Interviewer: The target is a DUF2017 domain-containing protein from Longispora: MTFRRKKGKIVANFRPEEIIAIRTILTEVTDLIDDGDRSDPVIGRLFPDIYRDDPVESAELRQYTEDDLKKTKIESVGIVLDTLAEHTTLTYEQADAWLRALNDARLALGIRLGIHDDFDLETEYHKAAGSRATYISLYSYLSYLQDTLIEPLS

The starting design is an 88-residue minibinder: NEEAEDAAFFFSSPSLKKTLGKIVRAFIKDYKEGGSPDDPSEFFYFLLMSLFRKSDIDDMAKELGLSEEDVKELKEILREEDERRRRR

Modelled complex:
């Protein structure tokens, strides 16, 4: 198991290829959050409209809420990039930021790939052409990390 | 449309090859020191397969900037893992 409890903390060991992959994916997610707009289906999933039934005058509140959510998501990625190391030790607050960042990355990648957890990822991998198989392997890795992180936090 | 999908998310061309080359080189070194992949290294074995299995391995390795030494070790890793997995 990658993540495990140790003395009131969450600990993990990462190989160099894992560190490179995590940093690259989360940097890409940050760029997507910064540059993306509402026409991008990833943005719609990352920023659900909780005021969709409100009058038009609530548009300022939606924008303010979305800017605050953007900041929070970027901060969570920042915590991952700041704590990620060969030997990683996290407080429970930092581990929660990891979980949120991994979930955002999985959602973003899943939407781009047109997949989610119900898919037979082994079959999709073998069917895939071009770089799609590479992305499916990365999606599967992120799912593994998230699953191993959920256990010690529950 | 596959090339459009590749360009839309993760794979802007210049940075992709640099990043994937770094991952492959790190995996080769790590495999040599630790042996065959298991969790979580299993996912990186499948990443390598996605890059090399359906391509001319020498052409793809050249695109990723791998040395001839890296290529020799990569071919050995892929052959060993393929044989091991067929026996399962």
């Amino acid at each position: 198991m990658t993540f495990r409890r140790k003395k009131g903390k969450i600990v993990a060991n990462f190989r160099p290829e894992e560190i490179i992959a995590i940093r690259t994916i989360l940097t890409e997610v940050t760029d997507l959050i910064d540059d993306g707009d509402r026409s991008d289906p990833v943005i719609g999933r990352l920023f659900p409209d909780i005021y969709r039934d409100d009058p038009v005058e609530s548009a300022e509140l939606r924008q303010y809420t979305e800017d605050d959510l953007k900041k929070t998501k970027i901060e969570s990625v920042g915590i991952v990039l700041d704590t990620l190391a060969e030997h990683t030790t996290l407080t429970y607050e930092q581990a929660d930021a990891w979980l949120r960042a991994l979930n955002d990355a999985r959602l973003a990648l899943g939407i781009r790939l047109g997949i989610h957890d119900d898919f037979d990822l082994e079959t999709e991998y073998h069917k895939a052409a071009g770089s799609r198989a590479t992305y499916i392997s990365l999606y599967s890795y992120l799912s593994y990390l998230q699953d191993t992180l959920i256990e010690p936090l529950s | 449309n596959e090339e459009a999908e590749d360009a839309a998310f993760f794979f802007s061309s210049p940075s992709l090859k640099k990043t994937l080359g770094k991952i492959v080189r790190a995996f080769i070194k790590d495999y040599k020191e630790g042996g065959s992949p298991d969790d979580p290294s299993e996912f990186f074995y499948f990443l390598l397969m996605s890059l090399f299995r359906k391509s001319d391995i020498d052409d793809m390795a050249k695109e990723l900037g791998l040395s001839e030494e890296d290529v020799k070790e990569l071919k050995e890793i892929l052959r060993e893992e393929d044989e091991r997995r067929r026996r399962r």

Designer: All structures and effects on binding here are computed predictions, not measurements.

Interviewer: What does F44I do in the binder's third helix?

Designer: It is predicted to be strongly deleterious. Phe44 lies against target Glu17, Glu18, Ala21 and Tyr141, whereas the isoleucine variant cannot be placed reliably. A shorter, branched side chain probably cannot cover the same surface as the flat ring.

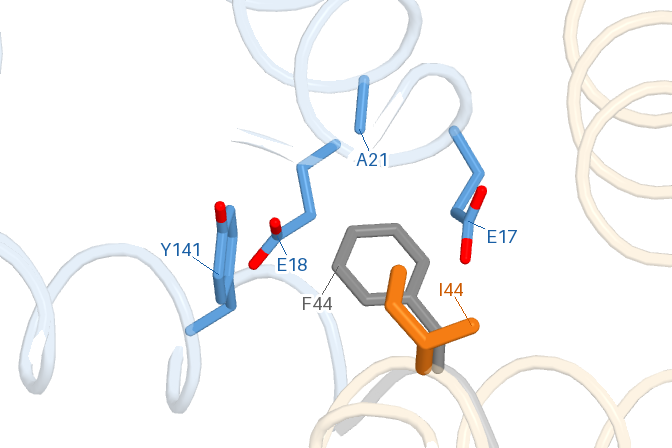
F44I is shown with the old side chain gray, the new one orange, and target Glu17, Glu18, Ala21 and Tyr141 blue. Here and below, any dashes link polar atoms that lie close in one sampled model; some don't hold up in repeat predictions, and the text doesn't count them.

Interviewer: What about E2V, F10I, A26I and L51F together?

Designer: That variant underperforms badly in silico, with no dependable binding mode. It alters loop residue Phe10, which covers target Thr24, Ile25, Glu28 and Tyr135, and enlarges Ala26 beside target Pro16 and Glu17. Lost coverage or crowding could be responsible.

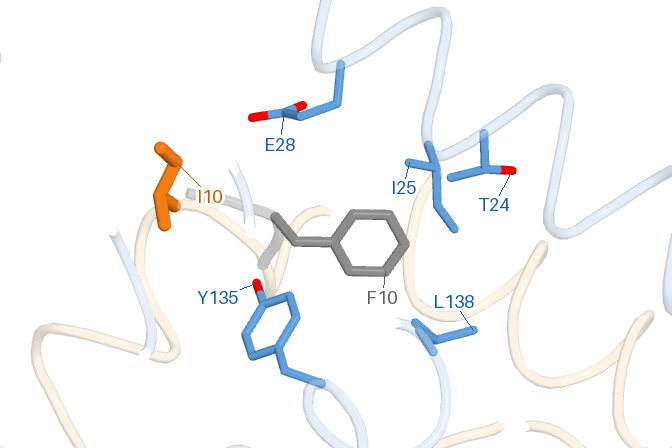
F10I is overlaid on the baseline pose near target Thr24, Ile25, Glu28 and Tyr135.

Interviewer: And D6V, in the first helix?

Designer: It is predicted to be very damaging. Asp6 hydrogen-bonds to target Ser131, which valine's side chain cannot do. That may be why the binder's placement becomes uncertain.

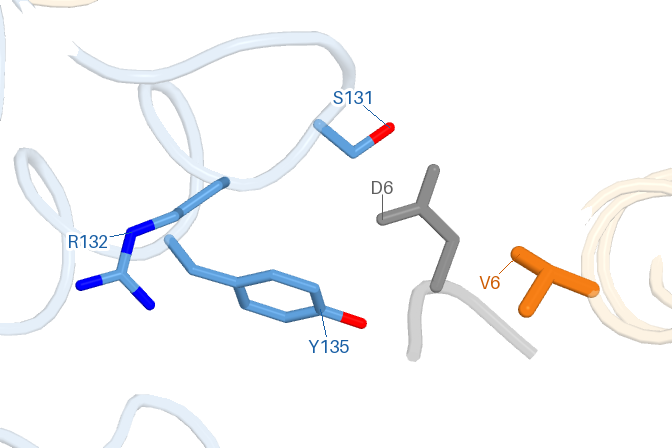
D6V is overlaid on the baseline pose near target Ser131, Arg132 and Tyr135.

Interviewer: How does D6N fare with D38S?

Designer: The pair falls far below the baseline in silico. Asn6 does not keep the bond to target Ser131, and binder Phe9 leaves target Arg112. Position 38 only grazes target Arg15 either way. Asparagine is close to aspartate in shape, so charge may matter, though both mutations remove one.

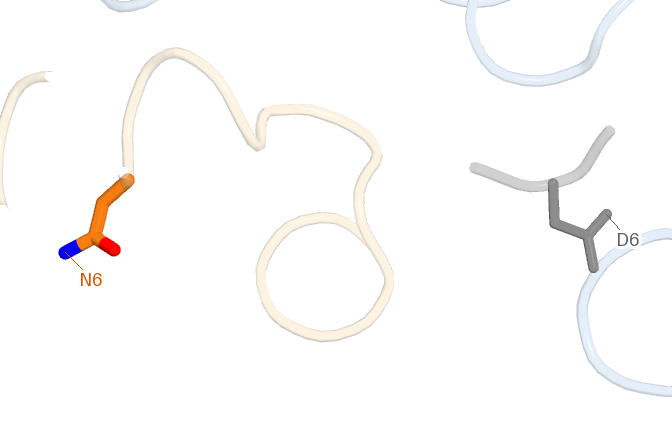
D6N is shown with the old binder overlaid on the new pose.

Interviewer: What happens with F9S, F11L, P37I and F44L?

Designer: They are predicted to be highly deleterious. Ser9 loses the ring's contacts with target Arg112 and Tyr135, Leu11 stays on that tyrosine, and position 37 remains uninvolved. Leu44 retains only target Glu17. The binder shifts, gaining hydrogen bonds to target Thr24 and Glu28 but shedding packing elsewhere. Losing Phe44 is a plausible contributor, given F44I.

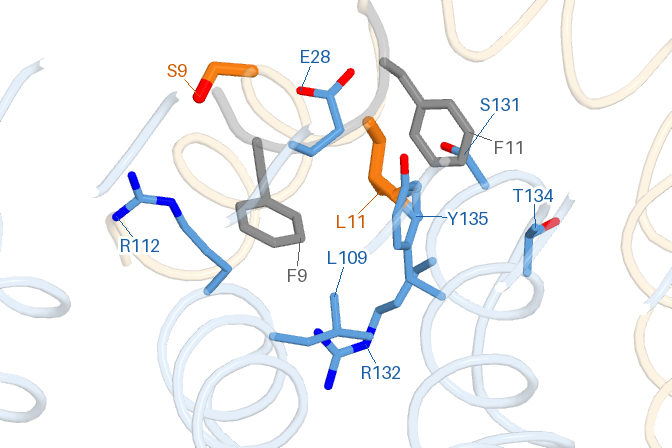
F11L and F9S appear with target Glu28, Leu109, Arg112 and Tyr135.

Interviewer: And D6K, F10M, F27W and S41D?

Designer: This set is predicted to be severely damaging and gives no trustworthy complex. Lys6 reverses the charge beside target Ser131, Met10 removes a well-packed ring, Trp27 adds bulk by target Glu17, and Asp41 replaces a serine bonded to target Arg15. Their effects cannot be separated.

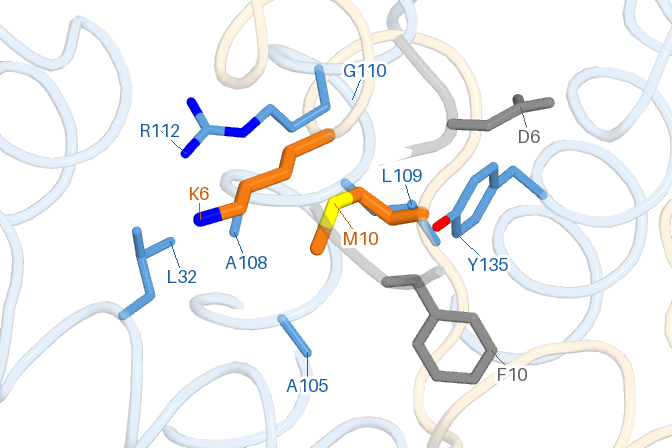
F10M and D6K are overlaid on the baseline pose near target Leu32, Leu109, Arg112 and Tyr135.

Interviewer: What comes of E2M with F43L?

Designer: It underperforms by a wide margin in silico, leaving the pose unresolved. Glu2 has no stable partner, while Phe43 rests on target Ser140, Tyr141 and Tyr144. Removing a ring from beside those tyrosines is the likelier cause.

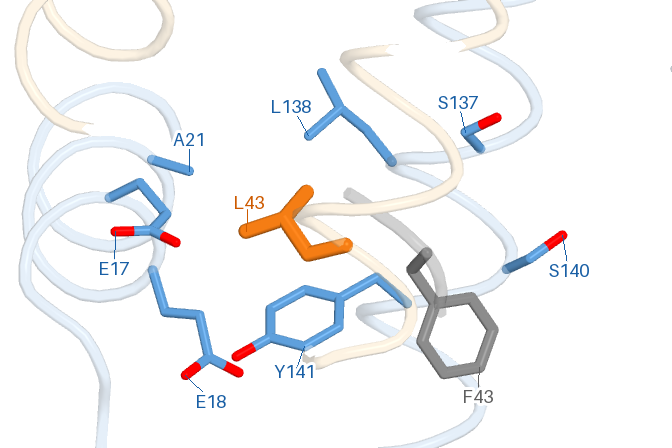
F43L appears with target Ser137, Leu138, Ser140 and Tyr141.

Interviewer: How about E2R, L20A, F27G and L47R?

Designer: They are predicted to be strongly deleterious, with no reliable placement. In the baseline, Leu20 meets target Thr134, Phe27 meets target Glu17, and Leu47 meets target Thr134 and Leu138. Trimming side chains and putting a charge against leucine could both spoil packing, and glycine may loosen the second helix.

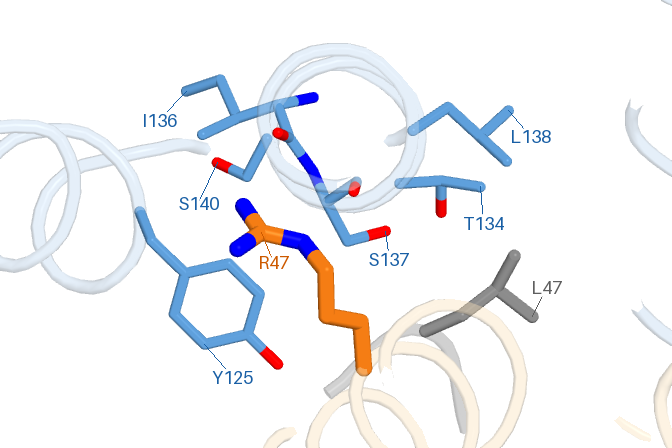
L47R is overlaid on the baseline pose near target Tyr125, Thr134 and Leu138.

Interviewer: And E2V, F11L, P40S and L47I?

Designer: The combination greatly underperforms in silico, and its pose is unclear. Pro40 normally nestles against target Glu18, Tyr141 and Tyr144, so serine may cost both packing and loop rigidity. Reshaping positions 11 and 47, beside target Tyr135 and Leu138 respectively, could also contribute.

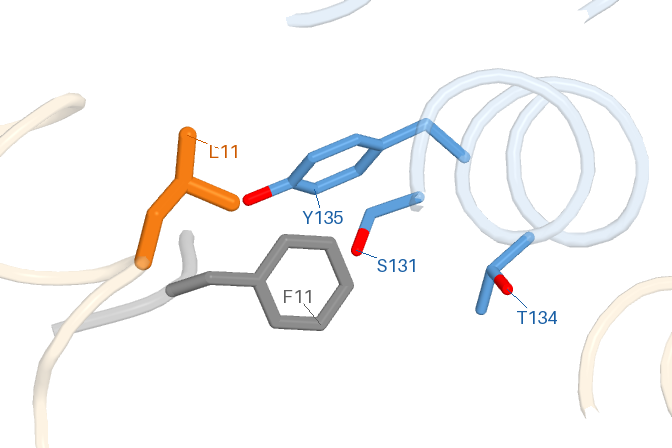
F11L is overlaid on the baseline pose near target Ser131, Thr134 and Tyr135.

Interviewer: What does F10R do alone?

Designer: It is predicted to be deleterious. Phe10's packing on target Thr24, Ile25, Glu28 and Tyr135 disappears, along with its backbone bond to that tyrosine, and arginine finds no lasting partner. Despite the glutamate, this patch seems to prefer a hydrophobic side chain.

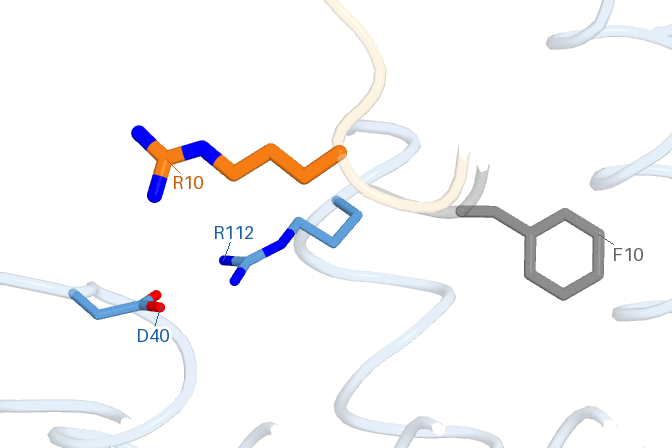
F10R appears near target Asp40 and Arg112, with the old binder overlaid on the new pose.

Interviewer: What about I23K with K54H?

Designer: The pair is predicted to be very damaging, and no convincing complex emerges. Lys54 has no steady contact in this baseline, but Ile23 sits on target Ile20 and Ala21. Burying a charged lysine against those nonpolar residues is probably costly.

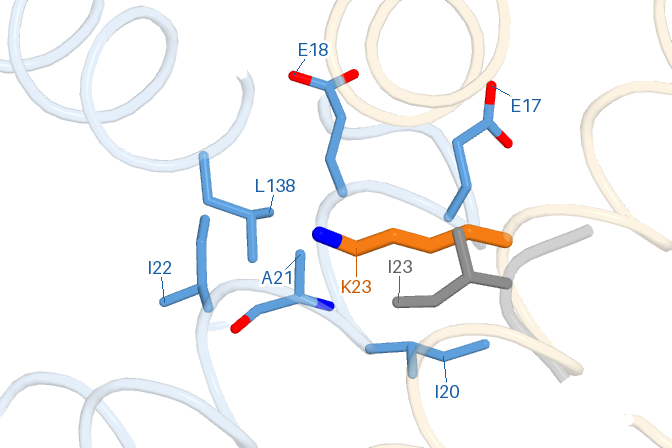
I23K is overlaid on the baseline pose near target Glu17, Ile20 and Ala21.

Interviewer: And E42D with F43Y?

Designer: This variant outperforms the start in silico and becomes the baseline. Asp42 forms a salt bridge with target Arg15, where Glu42 had no stable contact, and Tyr43 keeps the ring's packing on target Ser140, Tyr141 and Tyr144. The binder also shifts: Phe10 trades packing on target Tyr135 for Arg112, Leu47 reaches target Tyr141, and Asp39 leaves target Tyr144. Either mutation, or the rearrangement, could supply the gain.

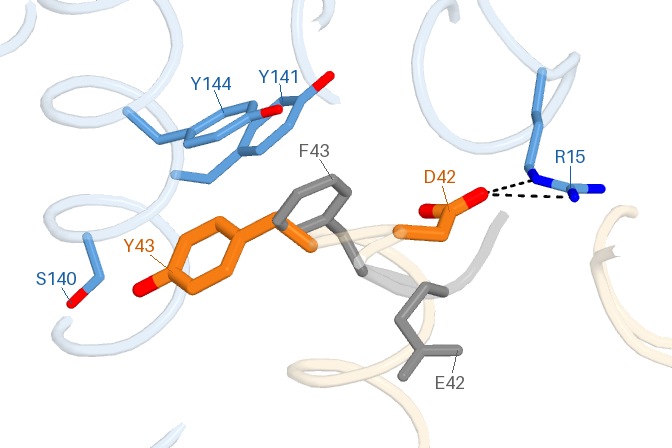
F43Y and E42D appear near target Arg15, Ser140, Tyr141 and Tyr144, with the old binder overlaid on the new pose.

Interviewer: From there, what do E5D, T19I, L20I and F27Y do?

Designer: They are predicted to be highly deleterious, with no credible pose. Thr19 lies on target Thr24, Leu20 brushes target Thr134, and Phe27 meets target Glu17. The second helix may need a close fit, but these contacts do not explain so large a drop.

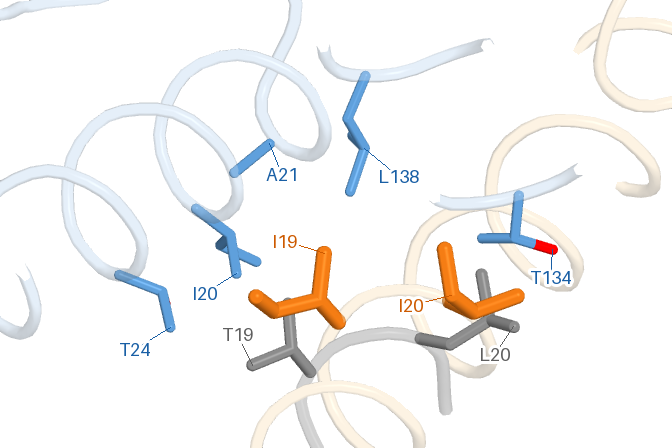
T19I and L20I appear with target Ile20, Ala21, Thr24 and Thr134.

Interviewer: How do E5L, L16K, F27M and L51K fare?

Designer: They underperform sharply in silico, and the binder's position becomes uncertain. In this baseline, Leu16 contacts target Ser131 and Tyr135, while Leu51 tucks against target Tyr125, Ala133, Thr134 and Ser137. Lysines would probably bury charge at both sites, although Phe27's ring is lost too.

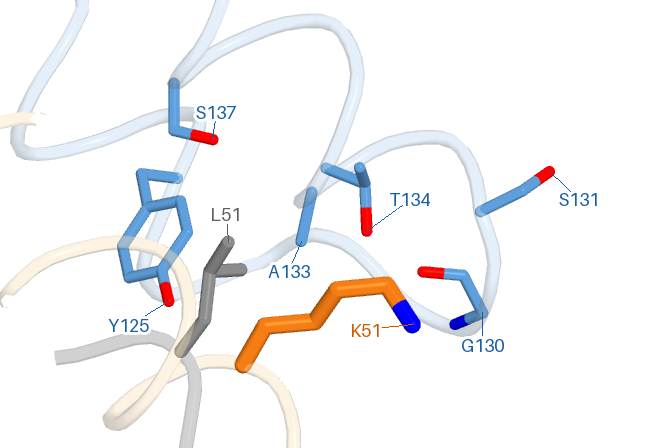
L51K appears with target Tyr125, Ala133, Thr134 and Ser137.

Interviewer: What about S13P, at the start of the second helix?

Designer: It is predicted to be beneficial and is carried forward. Ser13 has no steady contact, and proline only skims target Arg112 and Tyr135. Elsewhere, binder Phe11 gains target Leu138, while binder Tyr43 loses target Ser140. Proline restricts the backbone and often suits a helix's first turn, so it may help position the preceding loop.

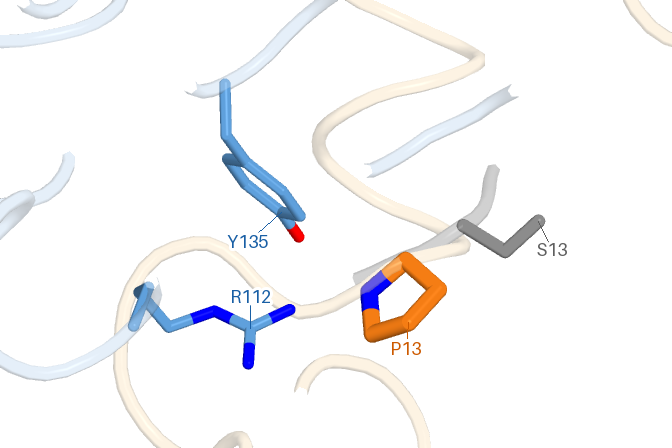
S13P appears with target Arg112 and Tyr135.

Interviewer: And F9L with F44L?

Designer: That pair is predicted to be damaging. Phe9 now rests on target Asp40 and Pro41, which leucine fails to hold. Leu44 keeps target Glu17, Glu18 and Tyr141 but loses Ala21. As the pose shifts, binder Phe11 takes over target Val29 and Ala108 from binder Phe10. This again fits a preference for a ring at 44, without isolating it.

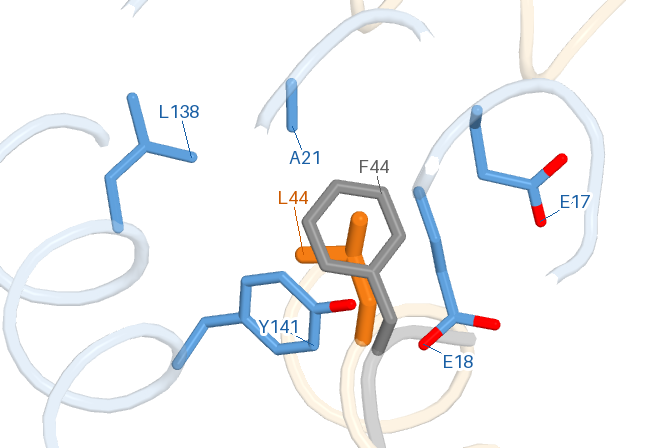
F44L appears with target Glu17, Glu18, Ala21 and Tyr141.

Interviewer: What happens with F9S, F11L, K22E and G34N?

Designer: Together they are predicted to be advantageous, and all join the baseline. Ser9 replaces ring packing with side-chain and backbone hydrogen bonds to target Asp40. Leu11 covers less than phenylalanine, but packs against and backbone-bonds to target Glu28 and Tyr135. Glu22 and Asn34 make only glancing contact. The backbones of binder Ala8 and Gly35 gain bonds to target Arg112 and Arg15 respectively, while binder Asp42 loses its salt bridge. F9S and F11L also appear in an earlier variant that underperforms, so their effect may depend on the pose and the accompanying mutations.

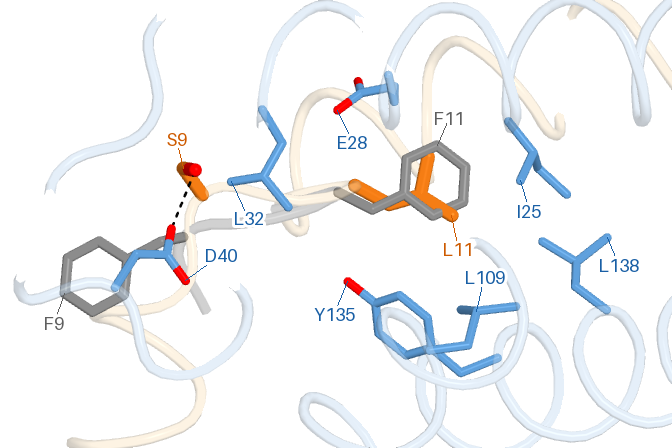
F11L and F9S appear with target Glu28, Asp40 and Tyr135.

Interviewer: Which design comes out best overall?

Designer: That one, carrying F9S, F11L, S13P, K22E, G34N, E42D and F43Y. It far outperforms the start in silico, with a confidently predicted interface: NEEAEDAASFLSPPSLKKTLGEIVRAFIKDYKENGSPDDPSDYFYFLLMSLFRKSDIDDMAKELGLSEEDVKELKEILREEDERRRRR

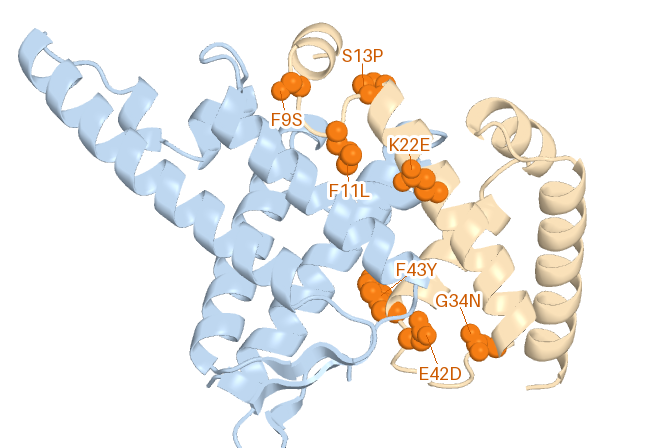
The final complex shows the target in pale blue and the binder in pale orange, with side chains that differ from the start as orange spheres.

Interviewer: So what does this target want from a binder?

Designer: The predictions favor aromatic anchors: Phe44 against target Glu17, Glu18, Ala21 and Tyr141, a ring at 43 beside target Tyr141 and Tyr144, and Phe10 among target Val29, Leu32, Ala108 and Leu109. Single mutations support positions 10 and 44 most directly. Around these, they favor aliphatic side chains, with Ile23 on target Ile20 and Ala21, and leucines at 16, 20, 47 and 51 along the target helix bearing Thr134 and Tyr141.

At the edges, the favored design offers hydrogen bonds to target Asp40, Glu28, Arg112 and Tyr125, a salt bridge from binder Asp30 to target Arg15, and proline at 13. The predictions argue against shrinking the anchors or putting positive charge into hydrophobic contacts. Replacing binder Asp6 is also disfavored in the starting pose, although it has no steady contact in the final one.